Our starting design was a 93-residue minibinder against HypA, a bacterial hydrogenase maturation factor.

Target sequence: MHELPLTKSILEMAIKYAQRTDSRKVVTIVLRLGALRDIKKEWIQHYFNYISKGTIAEDAEILIIPDPIVCRCNDCGKDFEIDRDGYACEEILCPNCSTRNYTLISGTKFQIEGIEVI

Starting binder: QEERLFIFIVDVDSEEQIKNVLRIYVAFRAEFKRELKGARARVFLEGSEVVFIFAIPPSKEKEYKLRAFRLIREFMRKLSRYSKIYRRFSERQ

Co-folded model of the target and the binder:
Amino acid sequence: MHELPLTKSILEMAIKYAQRTDSRKVVTIVLRLGALRDIKKEWIQHYFNYISKGTIAEDAEILIIPDPIVCRCNDCGKDFEIDRDGYACEEILCPNCSTRNYTLISGTKFQIEGIEVI
Amino acid sequence: QEERLFIFIVDVDSEEQIKNVLRIYVAFRAEFKRELKGARARVFLEGSEVVFIFAIPPSKEKEYKLRAFRLIREFMRKLSRYSKIYRRFSERQ
């Protein structure tokens, strides 16, 4: 899957709710972005600026809220967070029981969380 | 300055979760209106989405704006566990 269709959906949703509130401009779009996604804010902002031209959401600022990498241990049931550097570089073990038997439960979101309109 | 609207979307996966989210909203709305004179809050349901709209009037008081942001962020934090998006690993495109 590619983030382009998701970015288009975010634009459509922002315009829809701005119009419902009789707002004249979308100022900010708050995007929950997974730490595991290999895409930079600057790339998202650039593409958004291109597709938003001529709309009331033209050049709205994308604010990123990170969606952290969280795993759930299948042996002890505890949740633990991994920073991005740790995920890429090290053997990851449950901090409570040192198992490799765990499941990824967050870190991949690409979703609108909210908008600011005027 | 103009009135600013903050619109937040929470995607939930059951009617029970919608009821829980709305219960939290009702409690929050009372505090929100009490703490922020002139501000308005409302909610819409659309399919599996619960949409919150907070209207914040213009204010010259920096403290008013900071209080509004703090309250709204706190509310969204209380709701984060009810979003089906938070629970799903489905954004592969």

The structures were all modelled, and each effect was judged by computation, with nothing measured in the laboratory.

The binder laid its first strand alongside a target strand, with L5, I7 and I9 making backbone hydrogen bonds to the target's V117, I115 and E113. Their side chains met a neighboring target helix at Y17 and T21, while the binder's E46 formed salt bridges with K16 and R20 on that helix. Each new design was built on, and compared with, the best one so far, which we'll call the reference.

We began with I7V, in the middle of the paired strand, where isoleucine rested against the target's Y17 and I115. The design ranked worse. Valine kept those partners and the backbone bond, but the binder settled differently, perhaps because the shorter side chain filled the space less well.

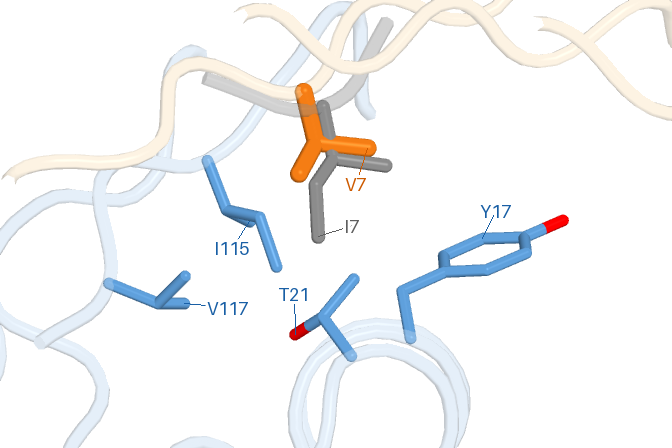
I7V beside target Y17, T21, I115 and V117, with the old side chain in gray, the new one in orange and target residues in blue. Only one of the repeated predictions is pictured each time, with dashes for its possible hydrogen bonds; the text counts only contacts that most of the models share.

Earlier in that strand, L5M replaced a leucine lying against the target's T21 and V117. Predicted binding was essentially unchanged. The binder moved, yet methionine made the same contacts, suggesting that a flexible hydrophobic chain could do leucine's job.

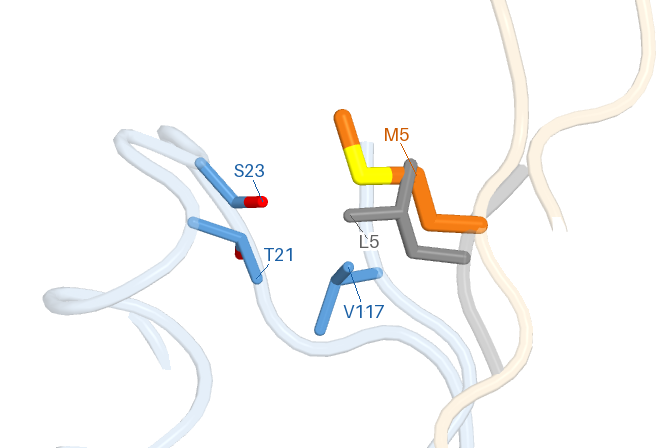
L5M with target T21, S23 and V117.

I7T returned to the isoleucine touching the target's Y17 and I115. This design ranked far worse, and no reliable bound arrangement emerged. Threonine is about the size of valine but carries a hydroxyl, which was probably costly to bury among nonpolar groups.

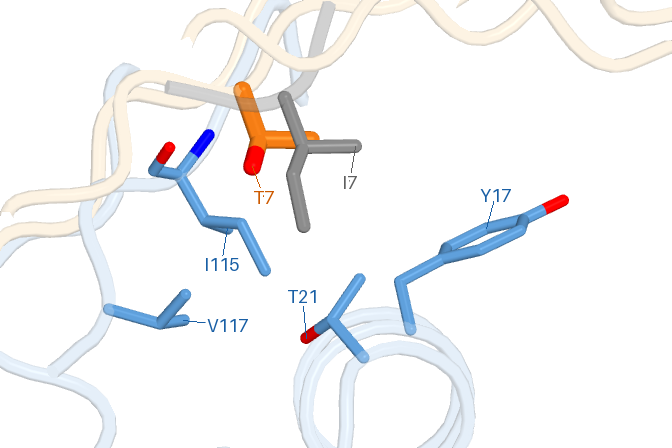
I7T laid onto the earlier design's pose, with target Y17, T21, I115 and V117.

On the second strand, E46D shortened the glutamate that paired with the target's K16 and R20. The modelled interaction got much stronger, and this design became the reference. Aspartate kept both salt bridges and added a hydrogen bond to the target's Y17 as the binder repositioned. One carbon fewer apparently placed the same charge where it could serve all three partners.

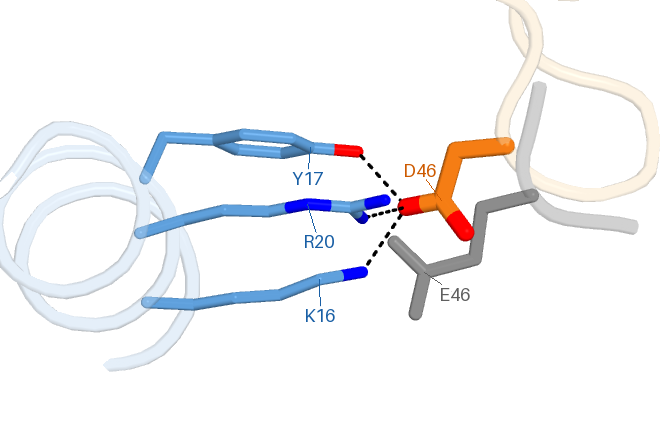
E46D with target K16, Y17 and R20.

Nearby, F44Y added a hydroxyl to a ring that leaned on the target's R20. It underperformed in silico. The binder shifted, and tyrosine only grazed the target's Y17 and R20, so the hydroxyl may have kept the ring from seating closely.

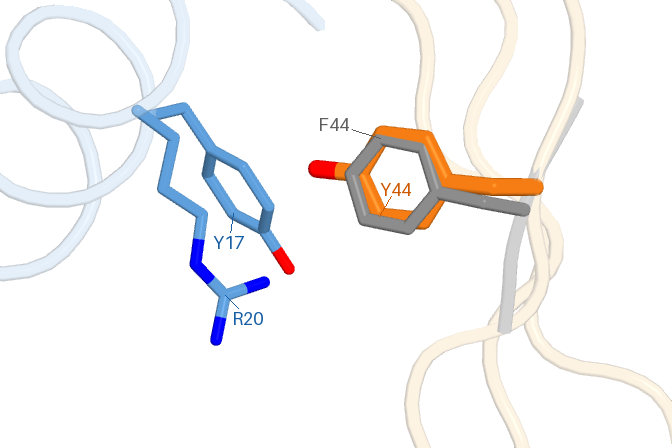
F44Y with target Y17 and R20.

In the binder's second helix, R73K changed an arginine in contact with the target's I65. The mutation was predicted to impair binding. Lysine found no consistent partner, the binder moved, and its E49 lost a hydrogen bond to the target's Y17. Arginine's longer reach may have helped hold the orientation.

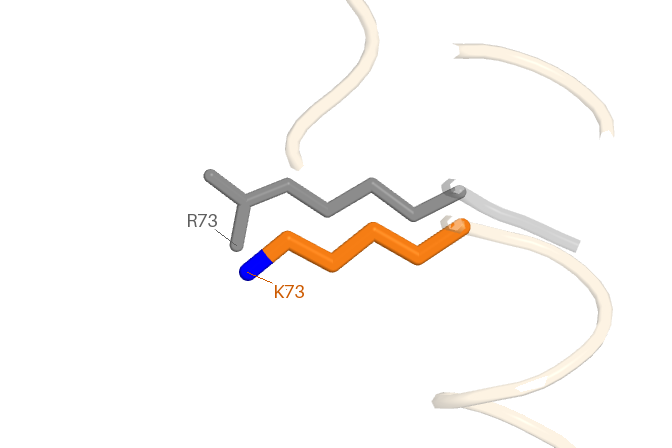
The R73K site, with the old binder laid onto the new pose and no target residue near enough to draw.

Next came two mutations together, I9F and E49R. I9 touched the target's Y17 and bonded to the E113 backbone, while E49, on the third strand, hydrogen-bonded to Y17. The pair ranked better and joined D46 in the new reference. F9 kept the backbone bond and spread across the target's M13, Y17, I112, E113 and G114, and R49 also reached M13. The binder adjusted, with R4 no longer resting against the target's E116, nor I7 against Y17. Wider coverage around M13 plausibly outweighed those losses, though neither mutation can be credited alone.

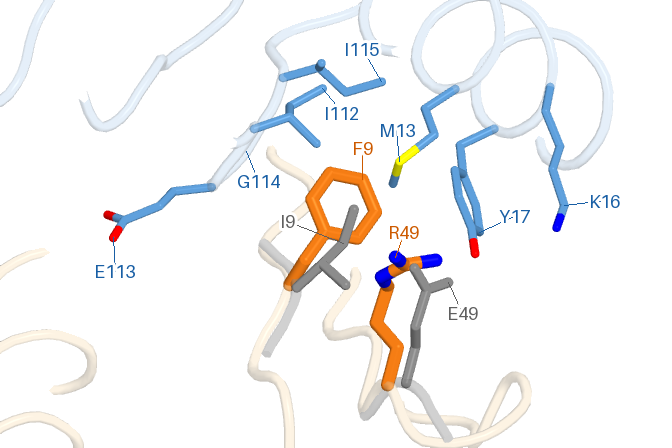
I9F and E49R with target M13, K16, Y17, I112, E113, G114 and I115.

R42E reversed the charge of a second-strand residue that merely brushed the target's T21. Predicted binding weakened sharply. Glutamate made no lasting contact, but losing so slight a touch hardly explains the result. Repulsion or disruption within the binder's own sheet was one possibility.

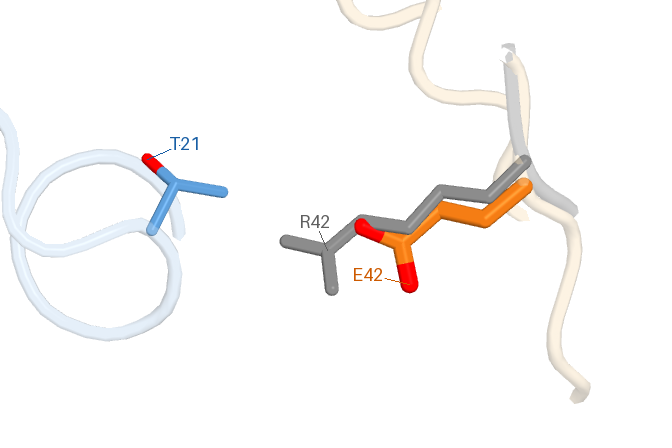
R42E with target T21.

S80R put a long, positive side chain in the second helix, where serine had no regular target partner. The design ranked level with the reference. Arginine formed a salt bridge with the target's E113 but also pressed against the like-charged R32, so attraction and repulsion may have cancelled.

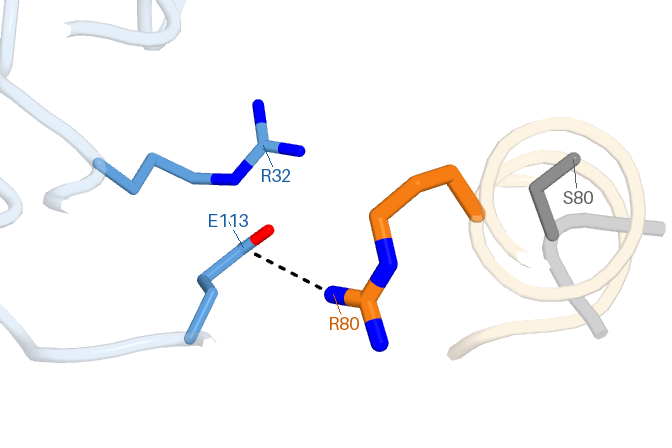
S80R with target R32 and E113.

We then saw L5M combined with I85V. L5 sat against the target's T21 and V117, and I85, in the third helix, against S106. The modelled interaction held about steady. Methionine again preserved its contacts, valine met the target's I65 instead of S106, and the binder's I7 regained Y17. Both positions seemed to tolerate a modest hydrophobic exchange.

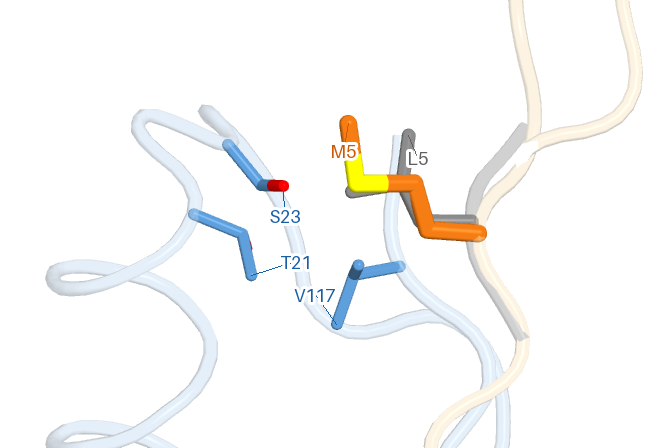
L5M from the paired mutation, with target T21, S23 and V117.

I7K introduced a charge where isoleucine lay against the target's I115 and bonded to its backbone. The design fell far below the reference in silico, and the complex could not be modelled with confidence. As with threonine, the likely trouble was a polar group in a hydrophobic seam.

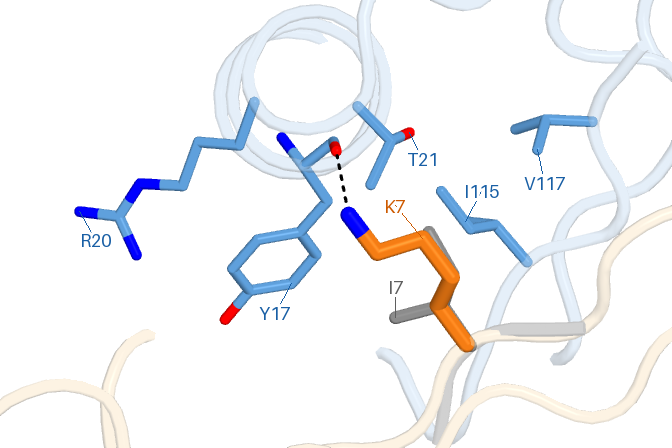
I7K with target Y17, R20, T21, I115 and V117.

In the binder's opening loop, E3Q neutralized a glutamate that only skimmed the target's V117 and I118. It ranked worse. Glutamine skimmed the same residues, while the binder's F44 lost a contact it had been making with the target's Y17. The local contacts offered no clear explanation.

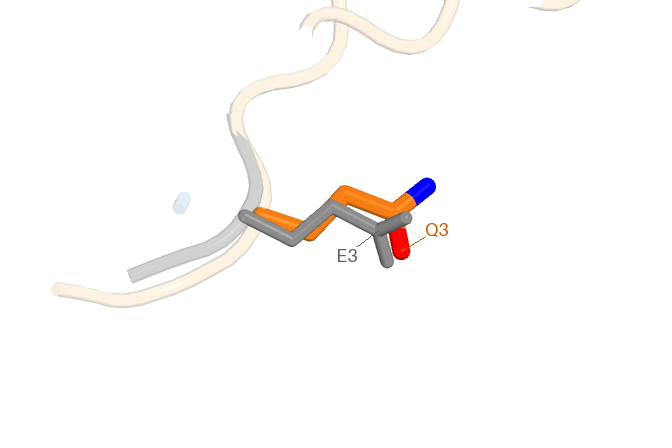
The E3Q site, with no target residue near enough to draw.

Back on the first strand, F8K replaced a ring that lightly touched the target's E113 and G114. This was predicted to impair binding severely, even though lysine formed a salt bridge with E113. Side chains alternate along a strand, so F8 would have faced away from its neighbors I7 and F9, and it may have supported the binder's own fold in a way lysine could not.

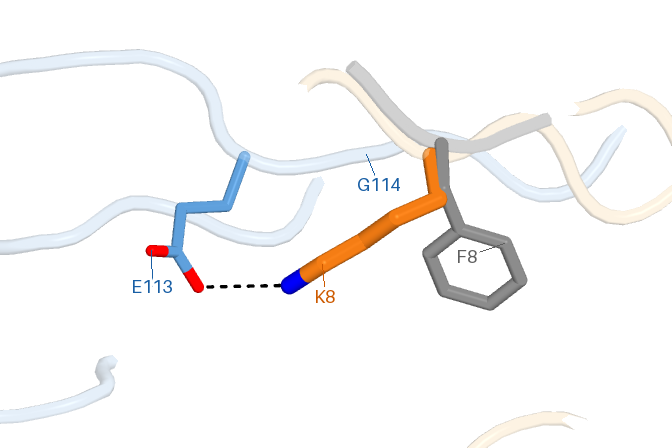
F8K with target E113 and G114.

R88E reversed a charge in the third helix, where arginine paired with the target's D79. The ranking hardly moved. Glutamate gave up that salt bridge and made only glancing contact with the target's R72, which suggested that this outlying pair contributed little.

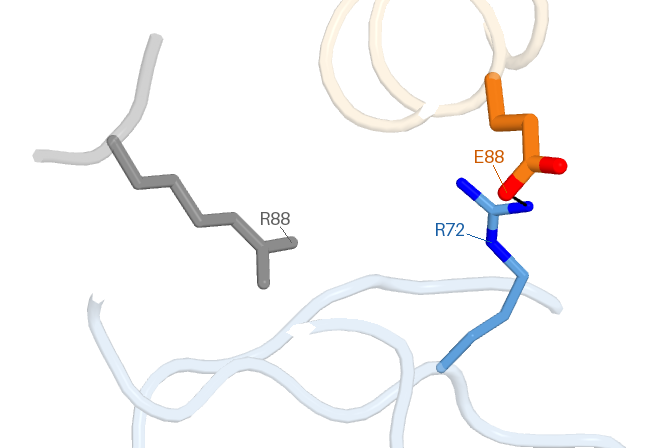
R88E with target R72, the old binder laid onto the new pose.

Another design joined E3V to F44Y. E3 skimmed the target's V117 and I118, and F44 rested on Y17 and R20. Together they performed much like the reference in silico. Valine stayed at the fringe, and tyrosine again touched its partners only faintly. F44Y had ranked worse alone, but on an earlier reference, so we couldn't tell whether valine compensated or the surroundings had become more forgiving.

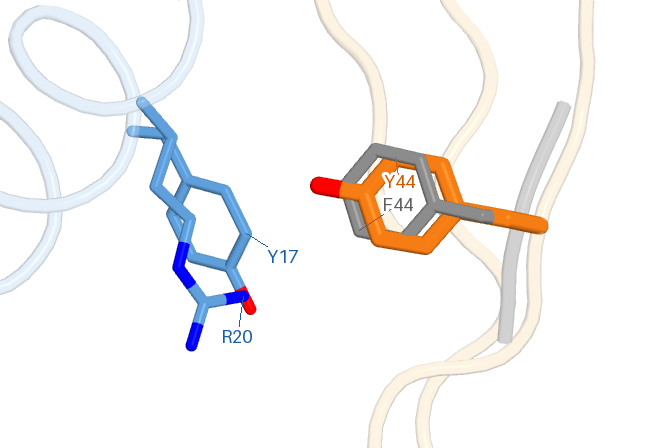
F44Y from the paired mutation, with target Y17 and R20.

On the third strand, V51L enlarged a valine that contacted the target's Y17. The modelled interaction got weaker. Leucine still reached Y17, and the binder's I7 regained it, but F44 lost it, and the binder's R87 came near the target's like-charged K109. The extra bulk may have upset the fit around the tyrosine.

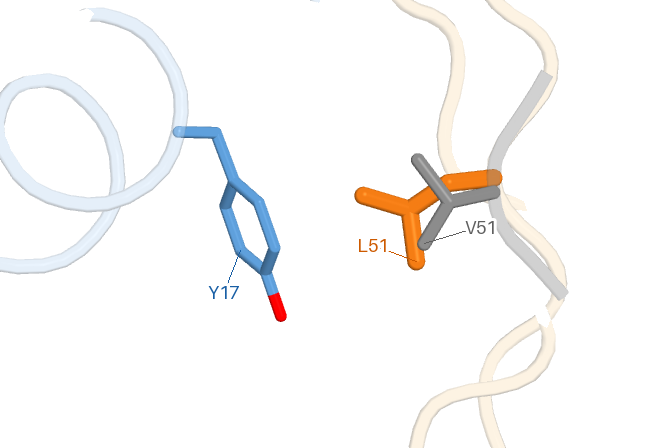
V51L with target Y17.

L5F and I53F brought in two rings at once. L5 lay against the target's T21 and V117, while I53, on the third strand, just reached T21. The design underperformed badly in silico. F5 kept leucine's contacts, F53 pressed on T21, and the binder shifted, bringing I7 back to the target's Y17. Two rings probably crowded this corner, although either might have been responsible.

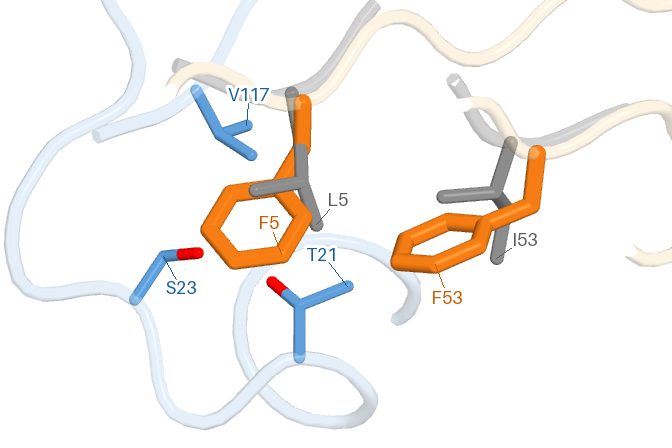
L5F and I53F with target T21, S23 and V117.

F89Y added a hydroxyl to a third-helix residue with no persistent target contact. There was no appreciable change in predicted binding. Tyrosine found no steady partner either, as might be expected outside the main interface, and a renewed contact between the binder's I7 and the target's Y17 brought no evident benefit.

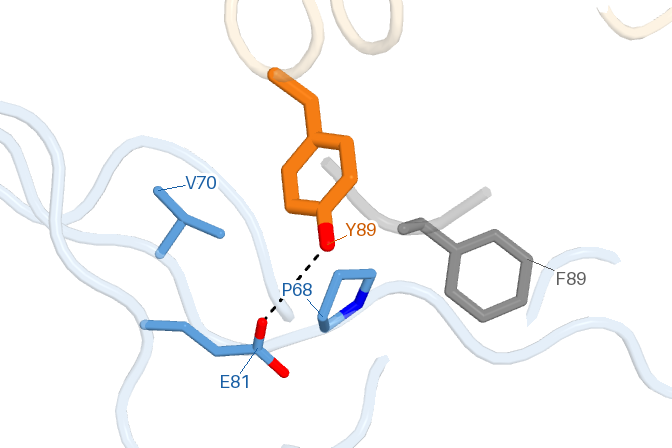
F89Y with target P68, V70 and E81, the old binder laid onto the new pose.

In the same helix, I85L changed the branching of the residue touching the target's S106. It ranked about the same as the reference. Leucine made no stable target contact, so the S106 contact appeared dispensable.

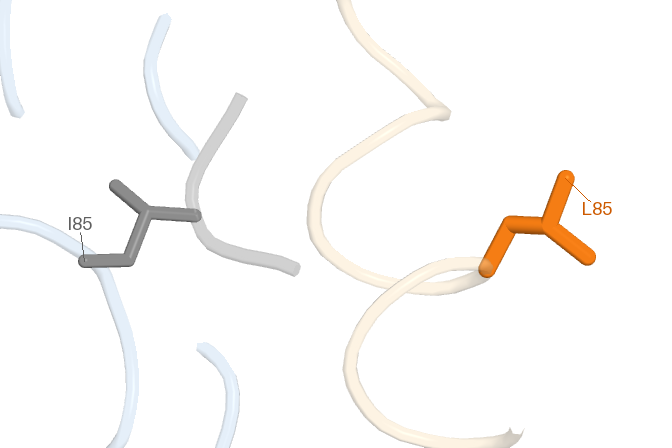
The I85L site, with the old binder laid onto the new pose and no target residue near enough to draw.

The best design overall carried E46D, I9F and E49R. It ranked far better than the start, and its interface was predicted with confidence.

Final binder: QEERLFIFFVDVDSEEQIKNVLRIYVAFRAEFKRELKGARARVFLDGSRVVFIFAIPPSKEKEYKLRAFRLIREFMRKLSRYSKIYRRFSERQ

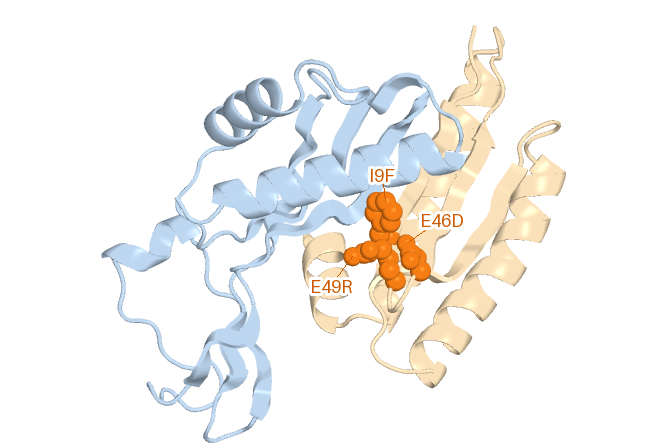
The final complex, with the target in pale blue, the binder in pale orange and the side chains that differ from the start as orange spheres.

So what did this target want? The predictions favored a binder strand paired with the target's E113, I115 and V117 and lined with hydrophobic side chains: leucine or methionine at position 5, isoleucine at 7 and phenylalanine at 8. Phenylalanine at 9 and arginine at 49, tested only together, were favored around the target's M13. Facing the target's K16, Y17 and R20, the preference was for a short acid at 46 and valine at 51, with phenylalanine the safer ring at 44.

The predictions argued against smaller or polar residues at binder position 7, lysine at 8, leucine at 51 and paired rings at 5 and 53. They also favored keeping R42, R73 and, less certainly, E3, despite their sparse contacts, while positions 80, 85, 88 and 89 tolerated the changes tried. New salt bridges alone brought no predicted gain, and the favored designs were those that fitted the target's helix more fully while keeping the strand pairing intact.